# An antibody interface with a putative iron-only hydrogenase system regulator

The surface this antibody Fv covers is largely helical, with neighboring loops, and mixes charged side chains, tyrosines and exposed backbone. It belongs to a putative iron-only hydrogenase system regulator from Bacillota.

Target sequence: MLFCKGLSAQARRKHIVIILRFCAFTQNLFLLLRRRDLMETRVALIGIIVGNRNESTKLNEILHEYGQYVVGRMGVPYKDKDINVISIIVDAPQDVISALSGKIGMIPEISTKTIYPPMPQ

Starting design: VH: QVQLVQSGAEVKKPGSSVKVSCKASGYTFTDYLMHWVRQAPGQGLEWIGYINPEDGETEYNQNFKDKATITADESTNTAYMELSSLRSEDTAFYFCARIAPGDTYWGQGTTVTVSS VL: DIQLTQSPSSLSASVGDRVTMSCKSSQSLYDSRFKTNYLAWYQQKPGKAPKLLIYWASKLQSGVPSRFSGSGSGTDFTLTISSLQPEDIATYYCHQSLSLYTFGGGTKLEIK

Modelled complex:
Amino acid sequence: MLFCKGLSAQARRKHIVIILRFCAFTQNLFLLLRRRDLMETRVALIGIIVGNRNESTKLNEILHEYGQYVVGRMGVPYKDKDINVISIIVDAPQDVISALSGKIGMIPEISTKTIYPPMPQ
Amino acid sequence: QVQLVQSGAEVKKPGSSVKVSCKASGYTFTDYLMHWVRQAPGQGLEWIGYINPEDGETEYNQNFKDKATITADESTNTAYMELSSLRSEDTAFYFCARIAPGDTYWGQGTTVTVSS
Amino acid sequence: DIQLTQSPSSLSASVGDRVTMSCKSSQSLYDSRFKTNYLAWYQQKPGKAPKLLIYWASKLQSGVPSRFSGSGSGTDFTLTISSLQPEDIATYYCHQSLSLYTFGGGTKLEIK
């Protein structure tokens, strides 16, 4: 009824159960490693087109705020049109991606689009 | 401007149901989870659940799984919460909220009063 | 299920005082993948919706006065008001978003 009981019901919820080798009692202990489900994340590609003069300061502040989620960044100045074209790859919880893309989209005179992976068929 | 506008106050009898609406504007409705939060008079905030309007997925606080049903209508940018089998303990303010780190907005709240 | 315990349940202080309040989580709120604690602080004045003050345990929301700060990691978190102002009369809630969503029971702050 003590430590040695109930193991199979608990194990079915988790992939890994580490059984310690002591039963009467030691017990102890036993590290039953109960893996908590990690919060799910999504990969997103955020495309950004912004004018060269003013908008990059605000954009850089926003990207810094969420920087722990940024996987990669590439920017290309396009002098002939006086714009910057920026691609940001993020891997984050949905509400973080939403907050990031929403804040970027509120910058005056900015164009942005967020692209997610296709859903499996 | 992000705005969440809830339906008006409701007075209901025990045993009936109520459906509260939350109309979103100023952002892409399907990009964000919509949450519902309860606050009984003089009490704290209590999370009820959310819906993802993108795919209709919901999650609920265990205490509300048999009480609340959350839905969304993409065509009107409106989320709904229906409370069933109302009792006097369901008397509270009910908020919709778009909760995200650094980017959270609340509706104005809807009073639901359950009395005979 | 993650539970949040706030203390004290009520608190009275004078204008200009340094005020602290505690939030304790039944489980760690730290996600090592992002080095982030998923704890937020909200302010609620009577008859109004809550207002976000702090997210990720210590990040100040835009437009919130700098006298507010958050600290802590894992299971123990603190909200501090460095110099209490009359408009800070409110109830303060902590909130976790690591596993579903939970509010703490609140700390009611009054001015002496």

All structures here are models, and every effect on binding is predicted from them rather than measured. H: and L: mark the binder's heavy and light chains, numbered sequentially; unprefixed residues are the target's. Each variant is built on, and compared with, the incumbent, the best design so far.

## Variant 1

What does L:F34Y + L:Y55I + L:L98F + L:S99R do to the starting design?

Result: Predicted affinity is higher, and all four mutations carry forward. In CDR-L1, L:Y34 keeps the packing against T41, Q68 and Y69 and adds a hydrogen bond to the D91 backbone. In CDR-L3, L:F98 covers D37, L38 and M39, where leucine only grazed M39, and L:R99 reaches the backbone of R35 and L38. Together these gains probably outweigh the framework hydrogen bond to E65 that L:I55 gives up.

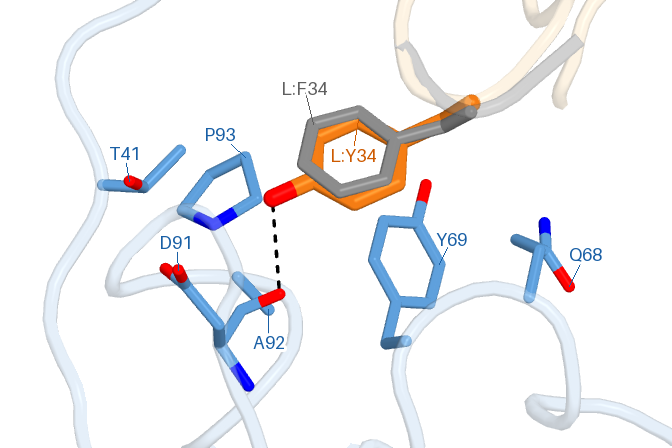
L:F34Y beside T41, Q68, Y69 and D91, with the old side chain gray, the new one orange and target residues blue. Here and below, any dashes link polar atoms that lie close in one sampled model; a bond that most other predictions lack is treated as absent in the text.

## Variant 2

How does H:P101V + L:S32L + L:Y38V + L:Y101H fare?

Result: It underperforms badly in silico, with no reliable pose. In the incumbent, H:P101 rests on D95, V96 and A99, L:Y38 hydrogen-bonds to Y69, and L:Y101 to D95; L:S32 merely brushes L38. Losing proline's rigidity and both tyrosine hydroxyls could explain the drop, but the individual effects are unknown.

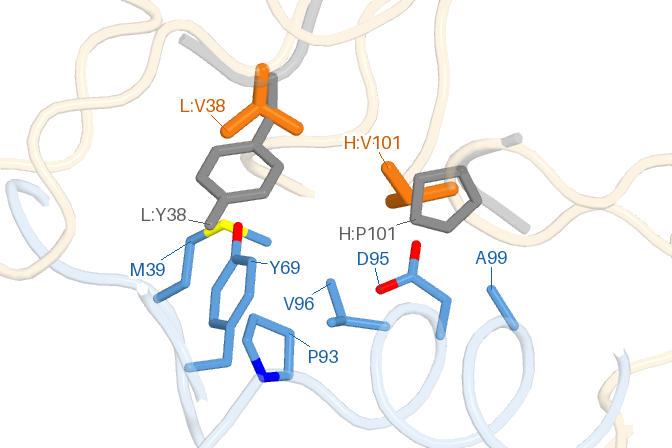
H:P101V and L:Y38V, with M39, Y69, P93, D95, V96 and A99.

## Variant 3

What follows from H:D31M + L:I55Y?

Result: The pair is predicted to strengthen binding, giving a new incumbent. In CDR-H1, H:M31 retains the backbone hydrogen bond to S98 and lays its flexible, nonpolar side chain against S101. L:Y55 restores the bond to E65, which isoleucine cannot make, and L:T36 regains its bond to Q68. Either mutation, or both, may be responsible.

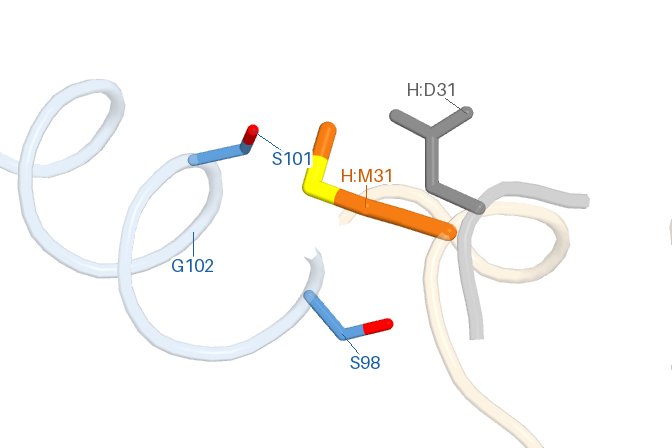
H:D31M beside S98, S101 and G102.

## Variant 4

Where does H:M31D + H:E54K + L:S32E + L:F98I lead?

Result: Predicted affinity is much lower. H:D31 keeps the S98 bond but loses S101, while L:I98 only skims M39 in place of phenylalanine's broad contact. The new charges find little: H:K54 grazes Y116, and L:E32 has no lasting partner. Lost packing is a plausible cause.

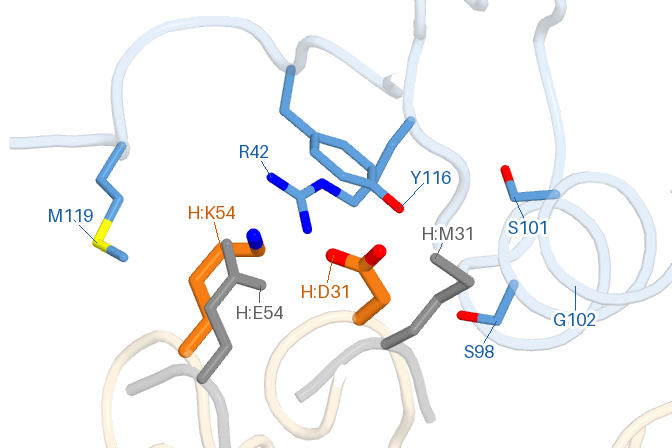
H:M31D and H:E54K, with R42, S98, S101, Y116 and M119.

## Variant 5

What happens with H:Y32G + H:A100P + H:G102S + L:Y30F?

Result: These mutations are predicted to destabilize the complex sharply. H:Y32 lay across S98, A99 and G102 and bonded to the S98 backbone; glycine leaves only faint contact. In CDR-H3, H:P100 shifts from D95 to A99, and H:S102 bonds to Y66 and K103, but H:P101 loses its Y66 bond. L:F30 drops a marginal D37 contact. The serine's bonds apparently cannot offset the losses.

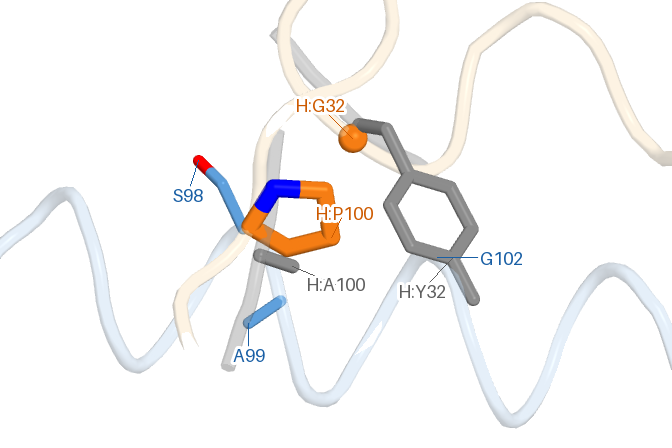
H:Y32G and H:A100P near S98, A99 and G102, with the old binder laid onto the new pose.

## Variant 6

How does L:T36N + L:Y101R compare?

Result: It is expected to reduce affinity. L:N36 bonds to Y69 instead of Q68, and L:R101 turns the D95 hydrogen bond into a salt bridge. H:E54 also pairs with R42, while H:Y32 loses A99 and L:Y38 loses P93. Salt bridges need not pay off, perhaps because charged groups must shed water to form them.

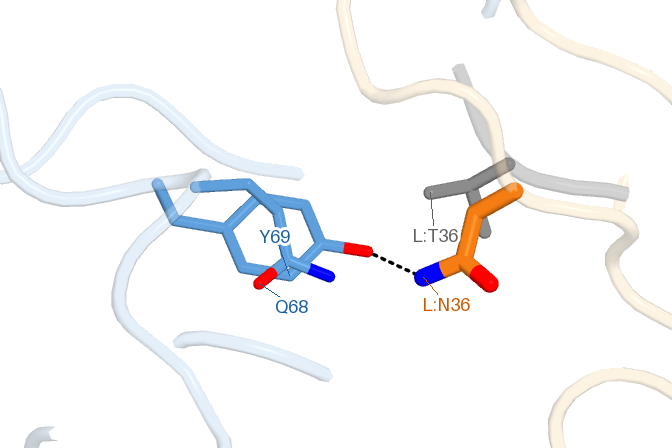
L:T36N beside Q68 and Y69.

## Variant 7

What comes of H:Y32R + H:D55N + L:Y34K + L:R99Y?

Result: Predicted affinity falls steeply, and the model cannot place the binder with confidence. Flexible cations replace the rings that covered S98 and A99 (H:Y32) and T41, Q68 and Y69 (L:Y34), possibly a poor match for these uncharged patches. Also gone is L:R99, which in the incumbent bonds to the R36 and L38 backbone. H:D55 had scarcely reached M119.

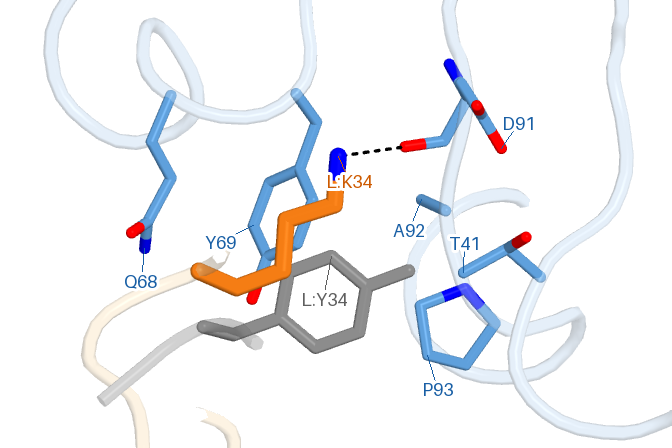
L:Y34K, with T41, Q68, Y69, D91 and P93.

## Variant 8

What is the effect of H:G102L + L:D31F + L:Y55H + L:R99E?

Result: The variant is predicted to weaken binding greatly, and its pose is uncertain. All four original residues made hydrogen bonds: H:G102 through its backbone to K103, L:D31 to the M39 backbone, L:Y55 to E65, and L:R99 to the R36 and L38 backbone. Leucine may crowd CDR-H3, and glutamate cannot donate bonds as arginine does.

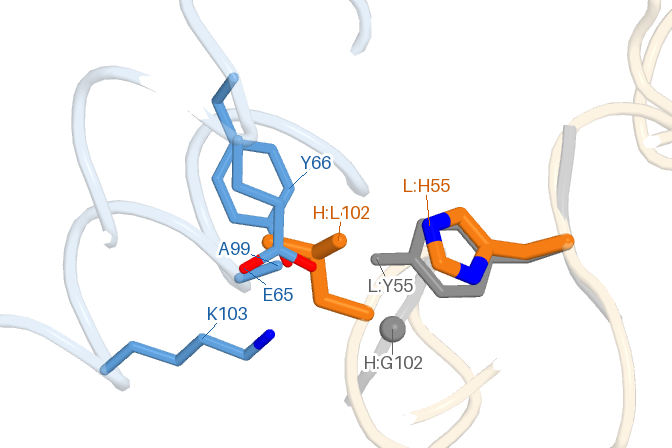
H:G102L and L:Y55H near E65, Y66, A99 and K103, with the variant laid onto the earlier design's pose.

## Variant 9

What about H:D103V + L:Y34D?

Result: It falls far short of the incumbent in silico, without a trustworthy pose. H:D103 sat against A99 and K103, so valine removes a negative charge beside a lysine. Aspartate at L:34 takes away the ring and could bring like charge near D91. Either might be costly.

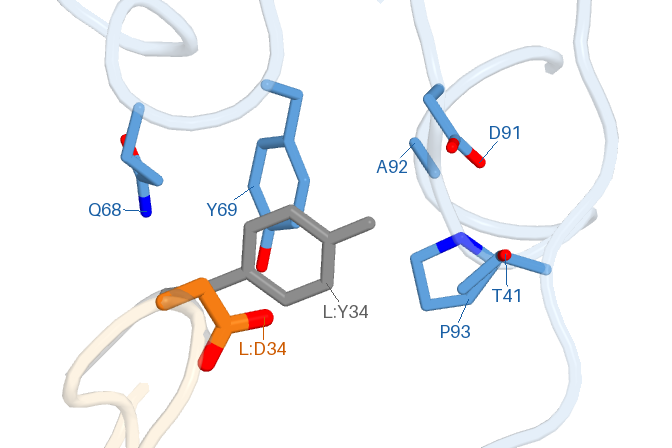
L:Y34D near T41, Q68, Y69 and D91, with the variant laid onto the earlier design's pose.

## Variant 10

How does the interface respond to H:Y32M + H:L33I + L:Y30F + L:F98M?

Result: A large reduction in affinity is expected. H:M32 keeps only G102, and L:M98 only M39. H:I33 gains packing on Q94 and D95 and a backbone bond to S98, but H:M31 loses its own S98 bond as it shifts. L:F30 has no steady contact, and L:D31 lets go of L38 and M39. Methionines seem poor substitutes for these broad rings, though neither is tested alone.

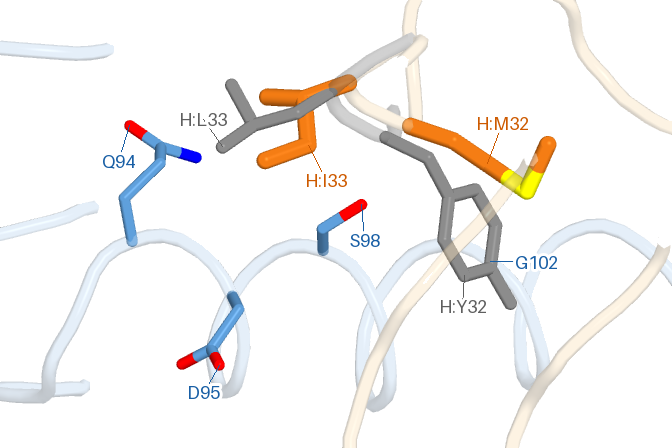
H:Y32M and H:L33I near Q94, D95, S98 and G102, with the old binder laid onto the new pose.

## Variant 11

What does H:D55M + L:Y55F change?

Result: Predicted affinity is lower. In CDR-H2, H:M55 packs against M119, which aspartate hardly reached. L:F55, lacking the hydroxyl, loses the E65 hydrogen bond. That bond may be worth more than the added packing, consistent with its return in variant 3.

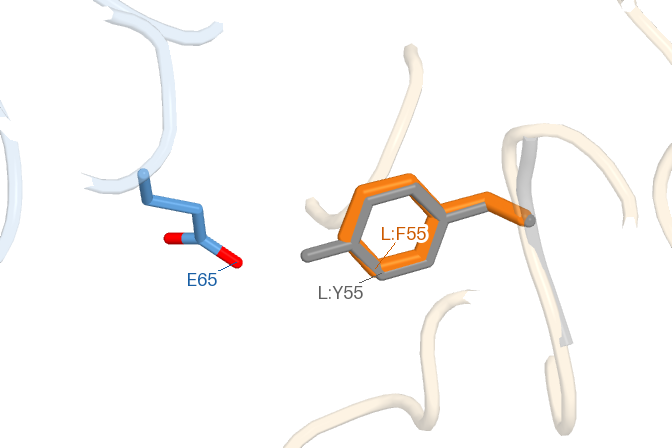
L:Y55F beside E65.

## Variant 12

How does L:Y34W + L:R99Y perform?

Result: It underperforms in silico. L:W34 keeps tyrosine's packing, adds P93, and bonds to the backbone of Q68 rather than D91. L:Y99 only brushes R36, giving up arginine's backbone bonds. Since the larger ring appears to fit, losing arginine is the likelier cause, although the two are not separated.

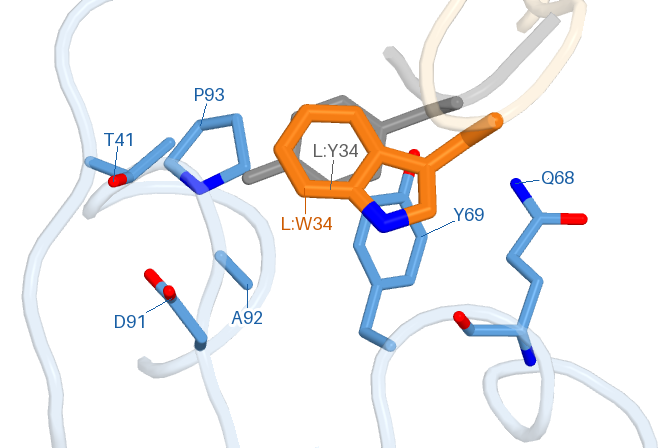
L:Y34W, with T41, Q68, Y69, D91 and P93.

## Variant 13

What does L:R33N + L:S97E bring?

Result: The complex is predicted to be strongly destabilized. L:R33 lay along L38 and bonded to the M39 backbone; the shorter asparagine barely reaches L38. L:E97, like serine, only grazes M39, but adds a negative charge. Lost reach may contribute, though the contacts alone hardly explain so large a drop.

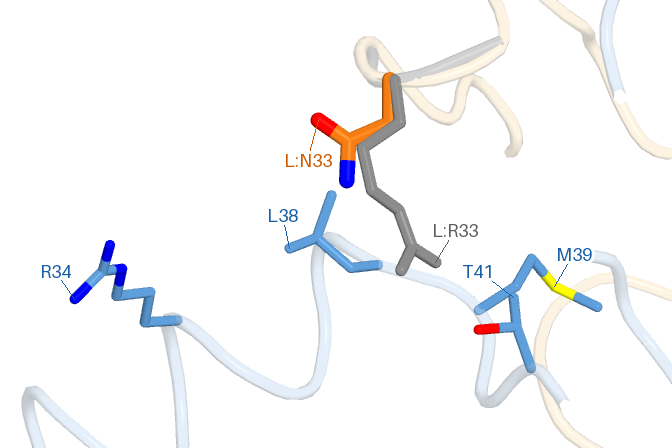
L:R33N, with R34, L38, M39 and T41.

## Variant 14

What happens under H:M31D + L:R99S?

Result: Returning to these starting residues is predicted to weaken binding substantially. H:D31 loses the S101 packing, and L:S99 no longer holds the R36 and L38 backbone. Elsewhere, L:D31 leaves L38 and L:Y101 loses its D95 bond. The methionine and arginine appear to matter as a pair, with their individual shares unknown.

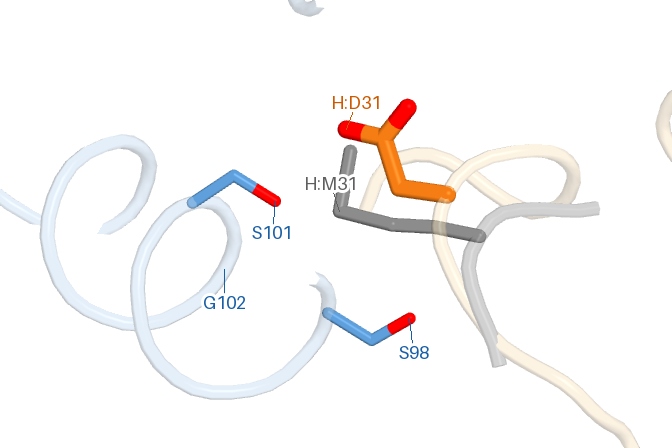
H:M31D beside S98, S101 and G102.

## What the target wants from a binder

The best design is variant 3, which carries H:D31M + L:F34Y + L:L98F + L:S99R relative to the start. Its predicted affinity is much higher than the starting design's, and its interface is modelled with confidence.

Final design: VH: QVQLVQSGAEVKKPGSSVKVSCKASGYTFTMYLMHWVRQAPGQGLEWIGYINPEDGETEYNQNFKDKATITADESTNTAYMELSSLRSEDTAFYFCARIAPGDTYWGQGTTVTVSS VL: DIQLTQSPSSLSASVGDRVTMSCKSSQSLYDSRYKTNYLAWYQQKPGKAPKLLIYWASKLQSGVPSRFSGSGSGTDFTLTISSLQPEDIATYYCHQSFRLYTFGGGTKLEIK

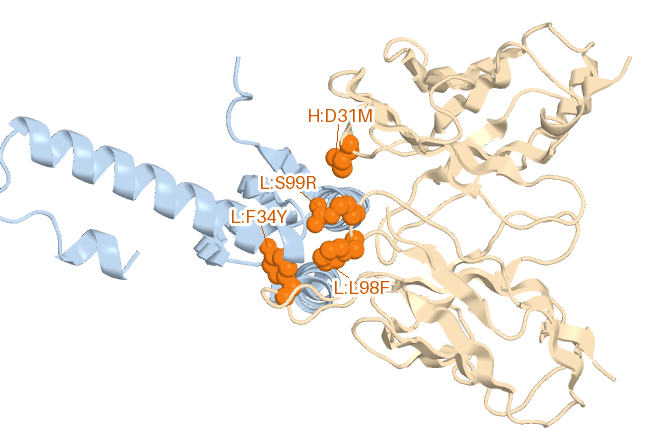
The final complex, with the target pale blue, the binder pale orange and side chains that differ from the start as orange spheres.

Because mutations always came in groups, preferences at single positions are inferences. Along the helix from D95 to K103, the predictions favor methionine at H:31, tyrosines at H:32 and L:101, and a CDR-H3 that keeps H:P101, H:G102 and H:D103.

Around R36 to M39, they favor a broad ring at L:98 and residues that hydrogen-bond to exposed backbone: long arginines at L:33 and L:99, and aspartate at L:31. Around E65, Q68 and Y69, they favor tyrosines at L:34, L:38 and L:55, which offer hydroxyls for hydrogen bonding, alongside L:T36 and L:W56.

The predictions disfavor replacing interface rings with small, flexible or charged side chains, removing the arginines, and trading established contacts for a new salt bridge or peripheral packing.